Scientist: A proline sits in a strand of our target, the putative pre-16S rRNA nuclease from Candidatus Falkowbacteria, and two phenylalanines of a 77-residue minibinder meet on its ring.

The target sequence is: MNILGLDWGKAKIGIALGSDETKIASPILILENNGEWLDRLKRIIVSEMIGIVVIGKPVSLKGDESMSHEFEYFVRQVKKLGKKIVFEDERLSTKLAQGLMRDFKKTKRAQDDDVAATVILQSYLDKL

The starting binder is: MRRLSRRARRELRRPVGHHRRFLRGAPNYERIVRDIERALDEVERLAAAGSSGAFDAIRSLKYLLFYYFLASRLQRR

Predicted complex (target, then binder):
């Protein structure tokens, strides 16, 4: 069964692909967060025969209420695609990435949406 | 004793391919590819022998892929 990982950002949406067979997540695409991302995502879900969509929950959005509303809108649109949705804690995924990258002394550089989507999905796959 | 299936062995090539494509701009790309191929070859060797060590080899491949994946993005200067 193929499993998709999504990391929502205000400007971009990171997409990762994995499976319960290999349990290895990989980066596949970054979408612009515009009016066309949902149709692109639907096509990916069909072509990759996705059974589960894993969404990273962002770190608190309380300092930006507009972003909180935009994330909730994103989730509602993804729900319309009819696949099981699982949420993964972004903070845990960030800690896991930092633990694997101990040679990188900066604690603040795991940043890009394509990295986050792949790390989020891998965190989910490791729990299977 | 559980053994890695032929399907799972074949399906490893896809995430490896995605990671290699992602890494194409990285410094030391050729070394990275050699390391990944060596790790994948070890998985194939152990799986063909029916060894349960194939599962440990997949874990090692996964850590190697993620090490290079994260390094290519976090060491950006």
């Amino acid at each position: 069964m193929n499993i998709l990982g999504l990391d929502w950002g205000k400007a971009k949406i990171g997409i990762a692909l994995g499976s319960d067979e290999t349990k290895i997540a990989s980066p596949i695409l970054i979408l612009e967060n515009n009016g066309e991302w949902l149709d692109r995502l639907k096509r990916i879900i069909v072509s990759e025969m996705i059974g589960i969509v894993v969404i990273g929950k962002p770190v608190s959005l309380k300092g930006d209420e507009s972003m909180s509303h935009e994330f909730e809108y994103f989730v509602r649109q993804v729900k319309k695609l009819g696949k099981k949705i699982v949420f993964e804690d972004e903070r845990l995924s960030t800690k896991l990435a930092q633990g694997l990258m101990r040679d990188f002394k900066k604690t603040k550089r795991a940043q890009d949406d394509d990295v986050a989507a792949t790390v989020i999905l891998q965190s989910y796959l490791d729990k299977l | 004793m559980r053994r890695l299936s032929r399907r799972a062995r074949r399906e490893l090539r896809r995430p490896v391919g995605h990671h290699r494509r992602f890494l194409r701009g990285a410094p030391n790309y050729e070394r990275i590819v050699r390391d990944i191929e060596r790790a994948l070859d070890e998985v194939e060797r152990l799986a063909a022998a029916g060894s349960s060590g194939a599962f440990d080899a997949i874990r090692s491949l996964k850590y190697l892929l993620f090490y290079y994946f994260l390094a290519s993005r976090l060491q950006r200067r």

How do they fit together?

Colleague: That proline is target Pro27. Binder helix 1 follows its strand and the preceding loop, while binder helix 3 lies across the target helices bearing Leu100 and Val119. All structures and binding changes here are computed predictions, not measurements.

Scientist: Do the binder substitutions Leu12→Met, Ile58→Pro and Phe66→Ile together impair binding?

Colleague: Yes, predicted binding is severely impaired. Originally, binder Leu12 touches target Thr22, Ile58 grazes target Ile24, and Phe66 rests on target Thr118, Val119 and Gln122. The variant cannot be placed reliably. Proline may disrupt helix 3, and isoleucine may cover less surface than the ring, but this trial cannot separate the effects.

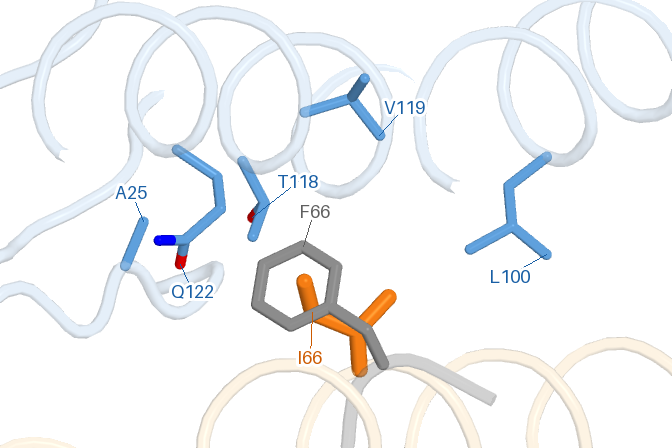
Phe66→Ile near target Thr118, Val119 and Gln122, with the old side chain gray, the new one orange and target residues blue. In every panel, a dashed line is a polar contact in that particular model; the text follows the consensus of the predictions, so the two can differ.

Scientist: Is Lys62→Gly with Phe69→Tyr bad news for binding?

Colleague: Yes, very bad news in the prediction, which finds no dependable arrangement. Glycine removes the salt bridge from binder Lys62 to target Asp126 and may loosen helix 3. Tyrosine adds a hydroxyl where binder Phe69 meets a largely nonpolar patch, target Pro27, Val115 and Thr118. Either could be responsible.

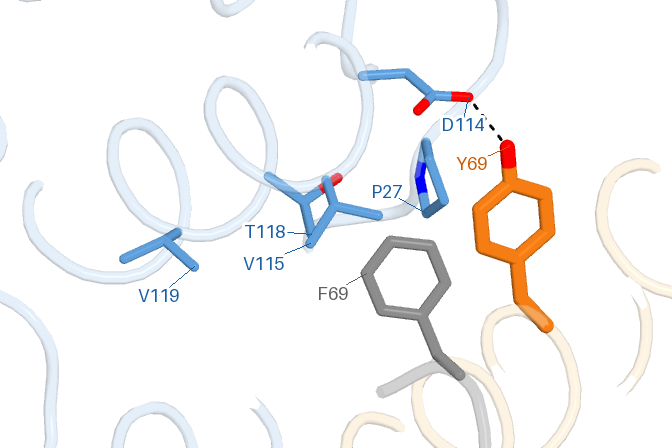
Phe69→Tyr beside target Pro27, Val115 and Thr118.

Scientist: Does the variant with only Phe66→Met hold the target more tightly?

Colleague: Seemingly not; its predicted grip loosens drastically, leaving its position uncertain. Methionine is still hydrophobic, so I infer that the surface around target Val119 needs the breadth and rigidity of the phenyl ring.

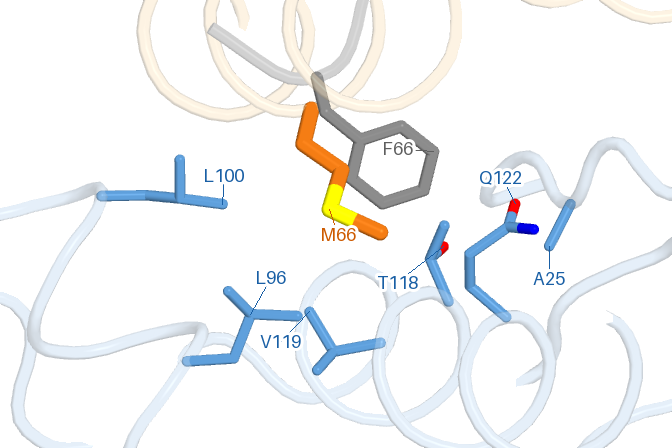
Phe66→Met among target Leu96, Thr118, Val119 and Gln122.

Scientist: Up, down or flat: how does Tyr63→Arg affect binding?

Colleague: Sharply down, as modelled. Binder Tyr63, on helix 3, leans against target Leu100, and the variant has no trustworthy placement. A charged group probably suits that nonpolar neighborhood poorly.

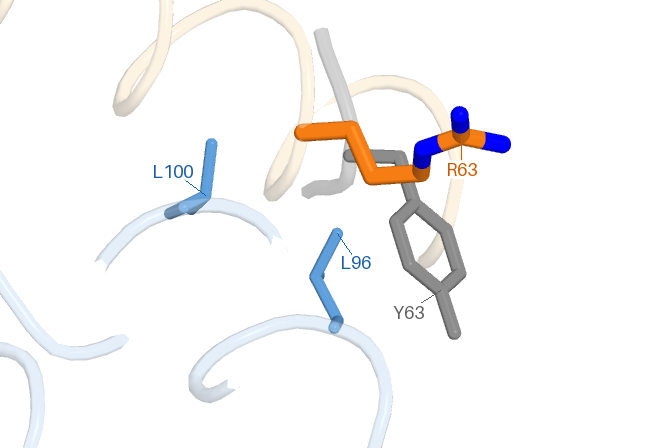
Tyr63→Arg beside target Leu96 and Leu100.

Scientist: Suppose someone swaps in Phe22→Trp. Is that an upgrade?

Colleague: Yes, a predicted upgrade, and it becomes the running best. On binder helix 1, phenylalanine touches only target Pro27. Tryptophan keeps that contact, reaches target Ile28, Leu29 and Ile30, and hydrogen-bonds to target Asp114. Its larger ring system and NH donor seem to suit a nonpolar patch bordered by an acid. Elsewhere, binder Lys62 gains target Leu96, and binder Leu70 trades target Ala97 for Phe104.

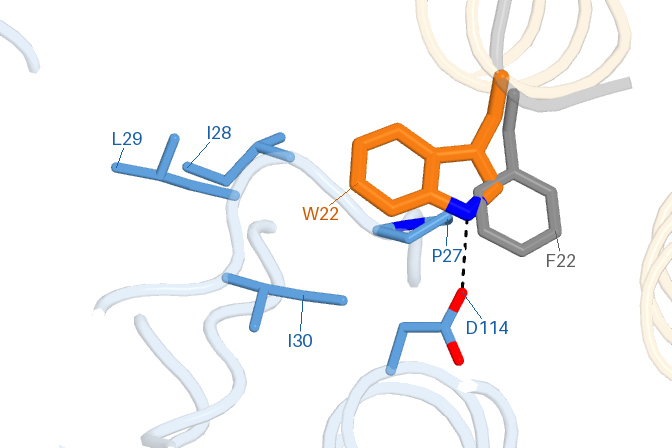
Phe22→Trp with target Pro27, Ile28, Leu29, Ile30 and Asp114.

Scientist: With Trp22 carried forward, is His18→Asn plus Arg77→Glu harmful or helpful?

Colleague: Very harmful, by prediction, with no credible complex emerging. Binder His18 hydrogen-bonds to target Ser26 and touches target Ile28, while the binder's terminal Arg77 meets target Asp103 and Phe104. Asparagine may cover too little of the strand, or glutamate may repel the aspartate.

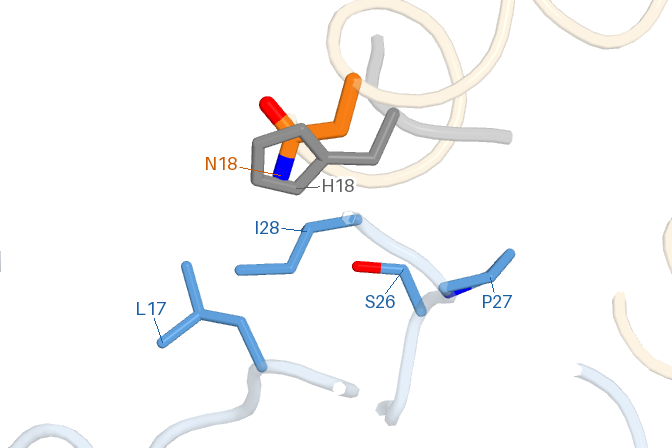
His18→Asn near target Ser26 and Ile28, with the variant laid onto the earlier design's pose.

Scientist: Does His18→Tyr with Arg77→Ala impair binding?

Colleague: Yes, computed binding is heavily impaired, and the docking becomes unreliable. The same contacts are at stake: tyrosine may forfeit the hydrogen bond to target Ser26, and alanine offers little to target Asp103 and Phe104. Neither can be blamed individually.

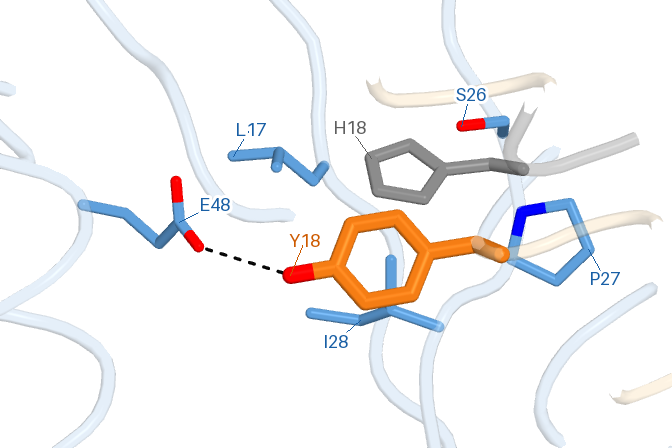
His18→Tyr near target Leu17, Ser26 and Ile28.

Scientist: Are Pro15→Phe, Phe66→His and Arg76→Ala bad news together?

Colleague: Yes, predicted binding falls a long way, with no clear bound geometry. In the running best, binder Pro15 touches target Ile24, Arg76 touches target Phe104, and Phe66 lies against target Leu96 and Val119, among others. A smaller, polar histidine plausibly fits those last two badly, though the other substitutions may contribute.

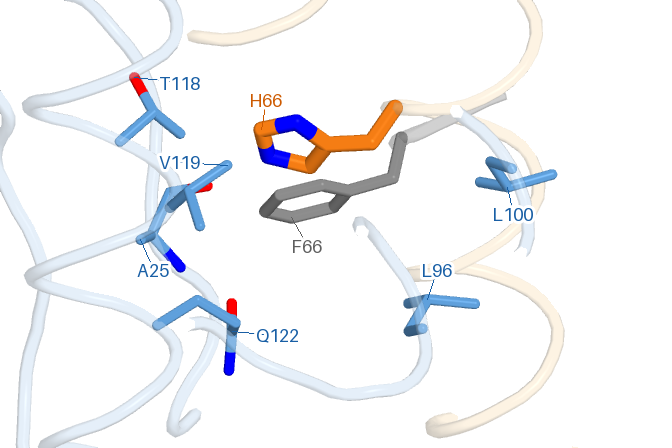
Phe66→His near target Leu96, Val119 and Gln122, with the variant superimposed on the earlier design's pose.

Scientist: Does the Glu11→Gln variant hold on more tightly?

Colleague: Seemingly not; its modelled grip loosens. Binder Glu11, on helix 1, touches target Glu21. Glutamine keeps that contact and adds a hydrogen bond, while binder Arg73 gains a salt bridge to target Asp112. These changes look favorable, so the contacts don't explain the decline.

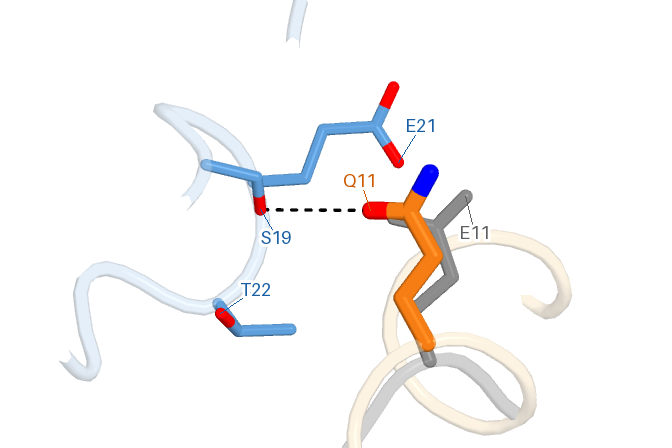
Glu11→Gln beside target Ser19, Glu21 and Thr22.

Scientist: Up, down or flat for Arg14→Glu with Phe66→Met?

Colleague: Far down in the prediction, without a reliable fit. Binder Arg14 forms a salt bridge with target Glu48, so glutamate would bring like charges together. But Phe66→Met is already damaging alone in the starting design, so the cost of the charge reversal is unknown.

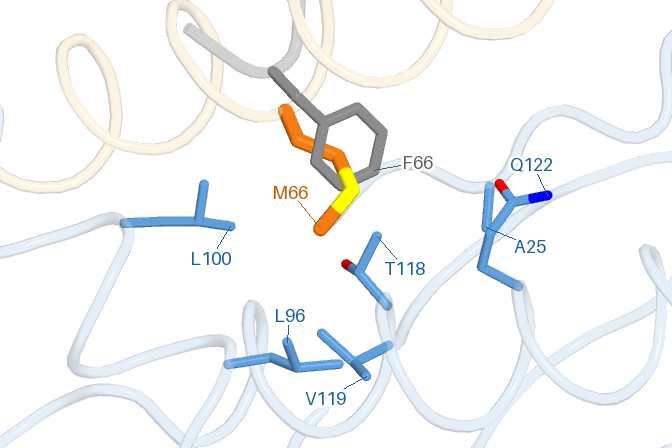
Phe66→Met with target Leu96, Leu100, Val119 and Gln122.

Scientist: Would swapping in Ser72→Thr and Leu74→Gln be an upgrade?

Colleague: No, a large predicted downgrade, and the binder's placement is unresolved. On helix 3, Ser72 has no lasting target contact, whereas Leu74 nestles against target Met101 and Phe104. Making that contact polar is a likely cause, although branched threonine may also strain the helix.

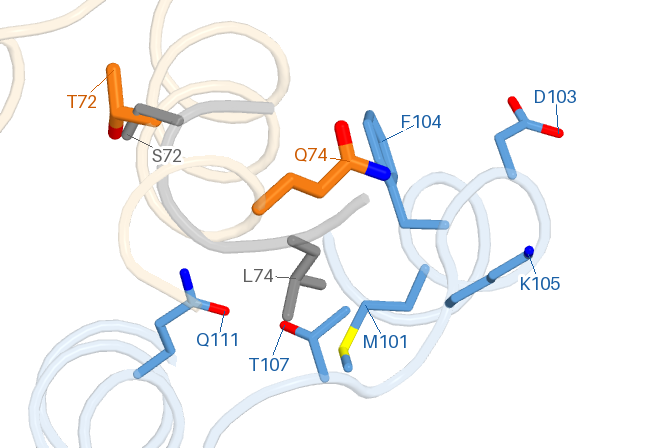
Leu74→Gln and Ser72→Thr near target Met101 and Phe104, with the variant overlaid on the earlier design's pose.

Scientist: Is combining His18→Trp, His19→Arg and Leu70→Gly harmful or helpful?

Colleague: Severely harmful, as computed, with no convincing complex. Both binder histidines hydrogen-bond to the target, His18 to its Ser26 and His19 to the backbone of its Ala25. Binder Leu70 contacts target Leu100, Met101 and Phe104, and glycine removes that side chain entirely. Both contacting helices may therefore be disturbed at once.

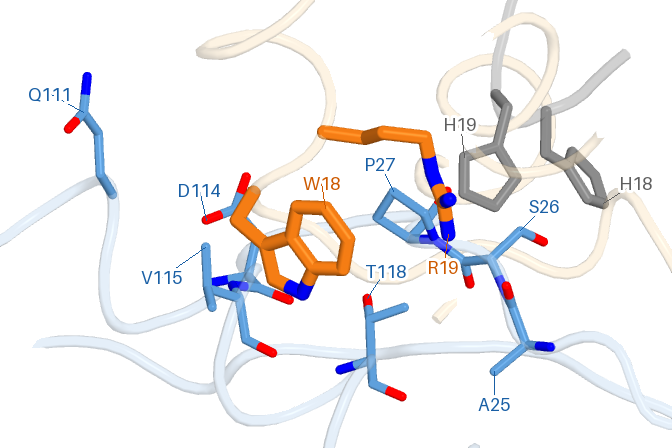
His18→Trp and His19→Arg near target Ala25, Ser26 and Pro27, with the variant laid onto the earlier design's pose.

Scientist: Do Pro15→Ser, His18→Tyr and Tyr68→Asn impair binding?

Colleague: No, they improve predicted binding, and all three join Trp22 in the running best. Binder Ser15 only brushes target Ile24 and Ser26, but replacing proline may relax helix 1. Tyr18 still covers target Ser26 and Ile28, without histidine's hydrogen bond. Binder position 68 makes no steady contact either way.

Elsewhere, binder Glu11 and His19 gain hydrogen bonds to target Ser19 and Ser26 respectively, while binder Leu70 loses target Met101 and Phe104. No single substitution earns the credit. His18→Tyr fares badly alongside Arg77→Ala, so the accompanying substitutions evidently matter.

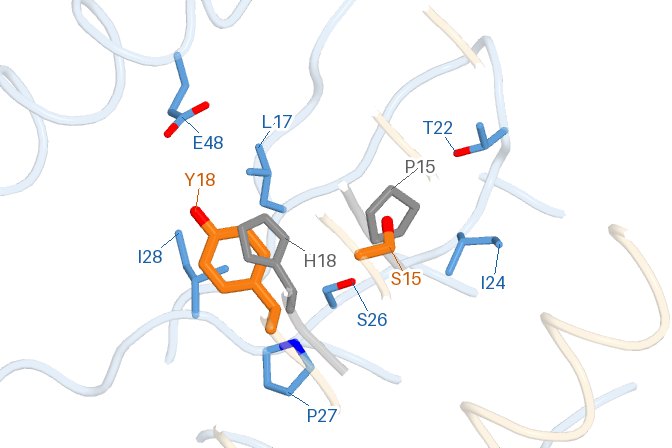
His18→Tyr and Pro15→Ser beside target Ile24, Ser26 and Ile28.

Scientist: Is Tyr63→Ile bad news?

Colleague: No, neither good nor bad in the prediction, so tyrosine stays. Both side chains touch target Leu96. Set against the earlier arginine result, this suggests the position needs nonpolar surface more than an aromatic ring.

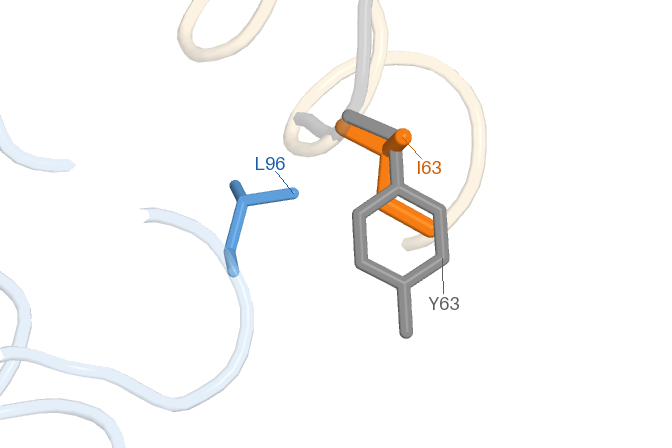
Tyr63→Ile next to target Leu96.

Scientist: Does the Trp22→Gln variant hold the target more tightly?

Colleague: Seemingly not; its expected grip loosens. Glutamine retains target Pro27 but gives up target Ile28, Ile30 and the hydrogen bond to Asp114. Although it can donate hydrogen bonds, it apparently lacks the rigid, broad shape that covers the strand and positions the donor.

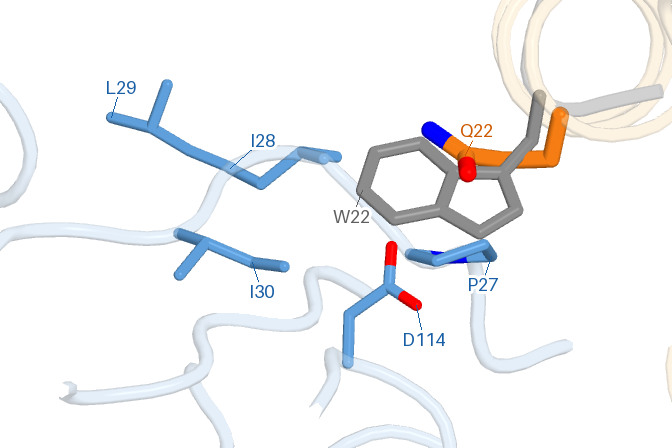
Trp22→Gln with target Pro27, Ile28, Ile30 and Asp114.

Scientist: Up, down or flat for Ala8→Phe with Arg76→Gln?

Colleague: Down, as predicted. On binder helix 1, Ala8 skims target Glu21 and Thr22, and phenylalanine presses against both. Binder position 76 now lacks steady contact with either side chain. A greasy ring may gain little on that polar loop, but the contacts don't settle the cause.

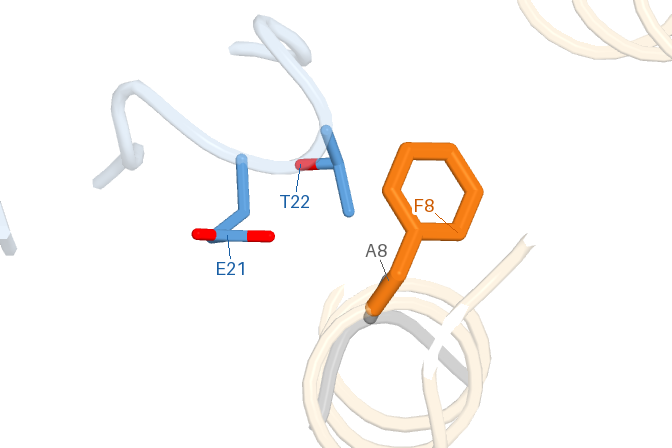
Ala8→Phe beside target Glu21 and Thr22.

Scientist: Suppose Arg77→Tyr goes in. Is that an upgrade?

Colleague: No, more of a wash for predicted binding, and it isn't kept. In this running best, neither residue at the binder's tip engages the target consistently, which probably explains the indifference.

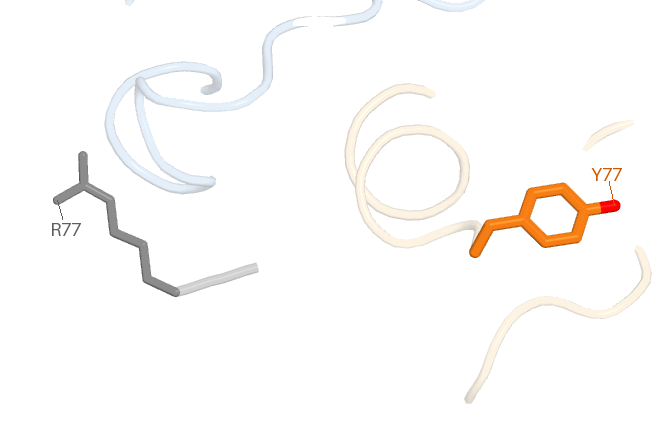
Arg77→Tyr with the old binder laid onto the new pose and no target residue close enough to draw.

Scientist: Is Arg76→Lys plus Arg77→Lys harmful or helpful?

Colleague: Neither; it is modelled as roughly neutral, and the running best stands. Both substitutions preserve charge. Binder Lys76 stays disengaged, and Lys77 just grazes target Lys108. Binder Ser15 gains a hydrogen bond to target Ser26, without evident benefit.

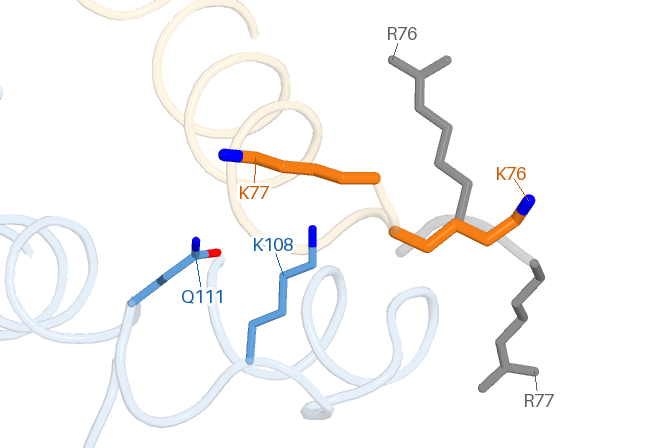
Arg77→Lys and Arg76→Lys near target Lys108 and Gln111, with the old binder overlaid on the new pose.

Scientist: Does His19→Tyr with Phe69→Met impair binding?

Colleague: No, it improves predicted binding, and both enter the running best. Binder Tyr19 keeps the hydrogen bond to target Ala25's backbone, loses the one to target Ser26, and spreads over target Ala25, Ser26 and Pro27. Met69 meets target Pro27, Val115 and Thr118, as phenylalanine does.

Meanwhile, binder Ser15 hydrogen-bonds to target Ser26, binder Trp22 trades target Ile30 for Val115, and binder Phe66 trades target Ala97 for Met101. A larger ring and a flexible neighbor may fit better around the proline, but their contributions aren't isolated.

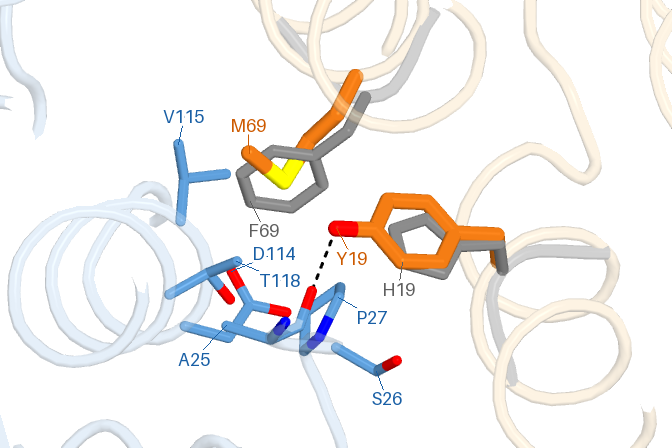
His19→Tyr and Phe69→Met around target Ala25, Ser26, Pro27, Val115 and Thr118.

Scientist: Which design is best overall?

Colleague: That one, which is predicted to bind far better than the start. It carries Pro15→Ser, His18→Tyr, His19→Tyr, Phe22→Trp, Tyr68→Asn and Phe69→Met.

Its sequence is: MRRLSRRARRELRRSVGYYRRWLRGAPNYERIVRDIERALDEVERLAAAGSSGAFDAIRSLKYLLFYNMLASRLQRR

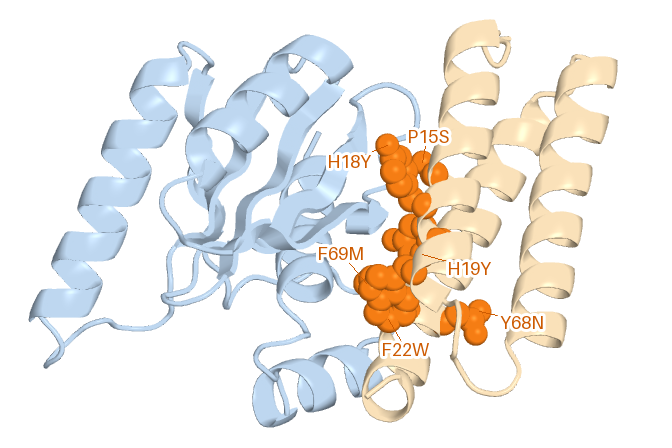
The final complex, with the target pale blue, the binder pale orange and side chains that differ from the start as orange spheres.

Scientist: What does this target want from a binder?

Colleague: The predictions favor surrounding target Pro27 and covering its strand. The clearest evidence is for tryptophan at binder position 22, combining broad contact with a hydrogen bond to target Asp114. Binder Ser15, Tyr18, Tyr19 and Met69 complete that region, though they are supported only in combinations.

Against the target's helices, the predictions favor phenylalanine at binder position 66 and a largely nonpolar side chain, tyrosine or isoleucine, at 63. The best design also retains Leu70 and Leu74, plus salt bridges from binder Arg14 to target Glu48 and binder Lys62 to target Asp126, none tested alone. The binder's last two residues seem to offer little once they disengage.

The predictions argue against methionine at binder position 66, arginine at 63, and glutamine at 22 or 11. More tentatively, they discourage proline or glycine within helix 3 and a bulky ring against the target's polar loop at Glu21 and Thr22.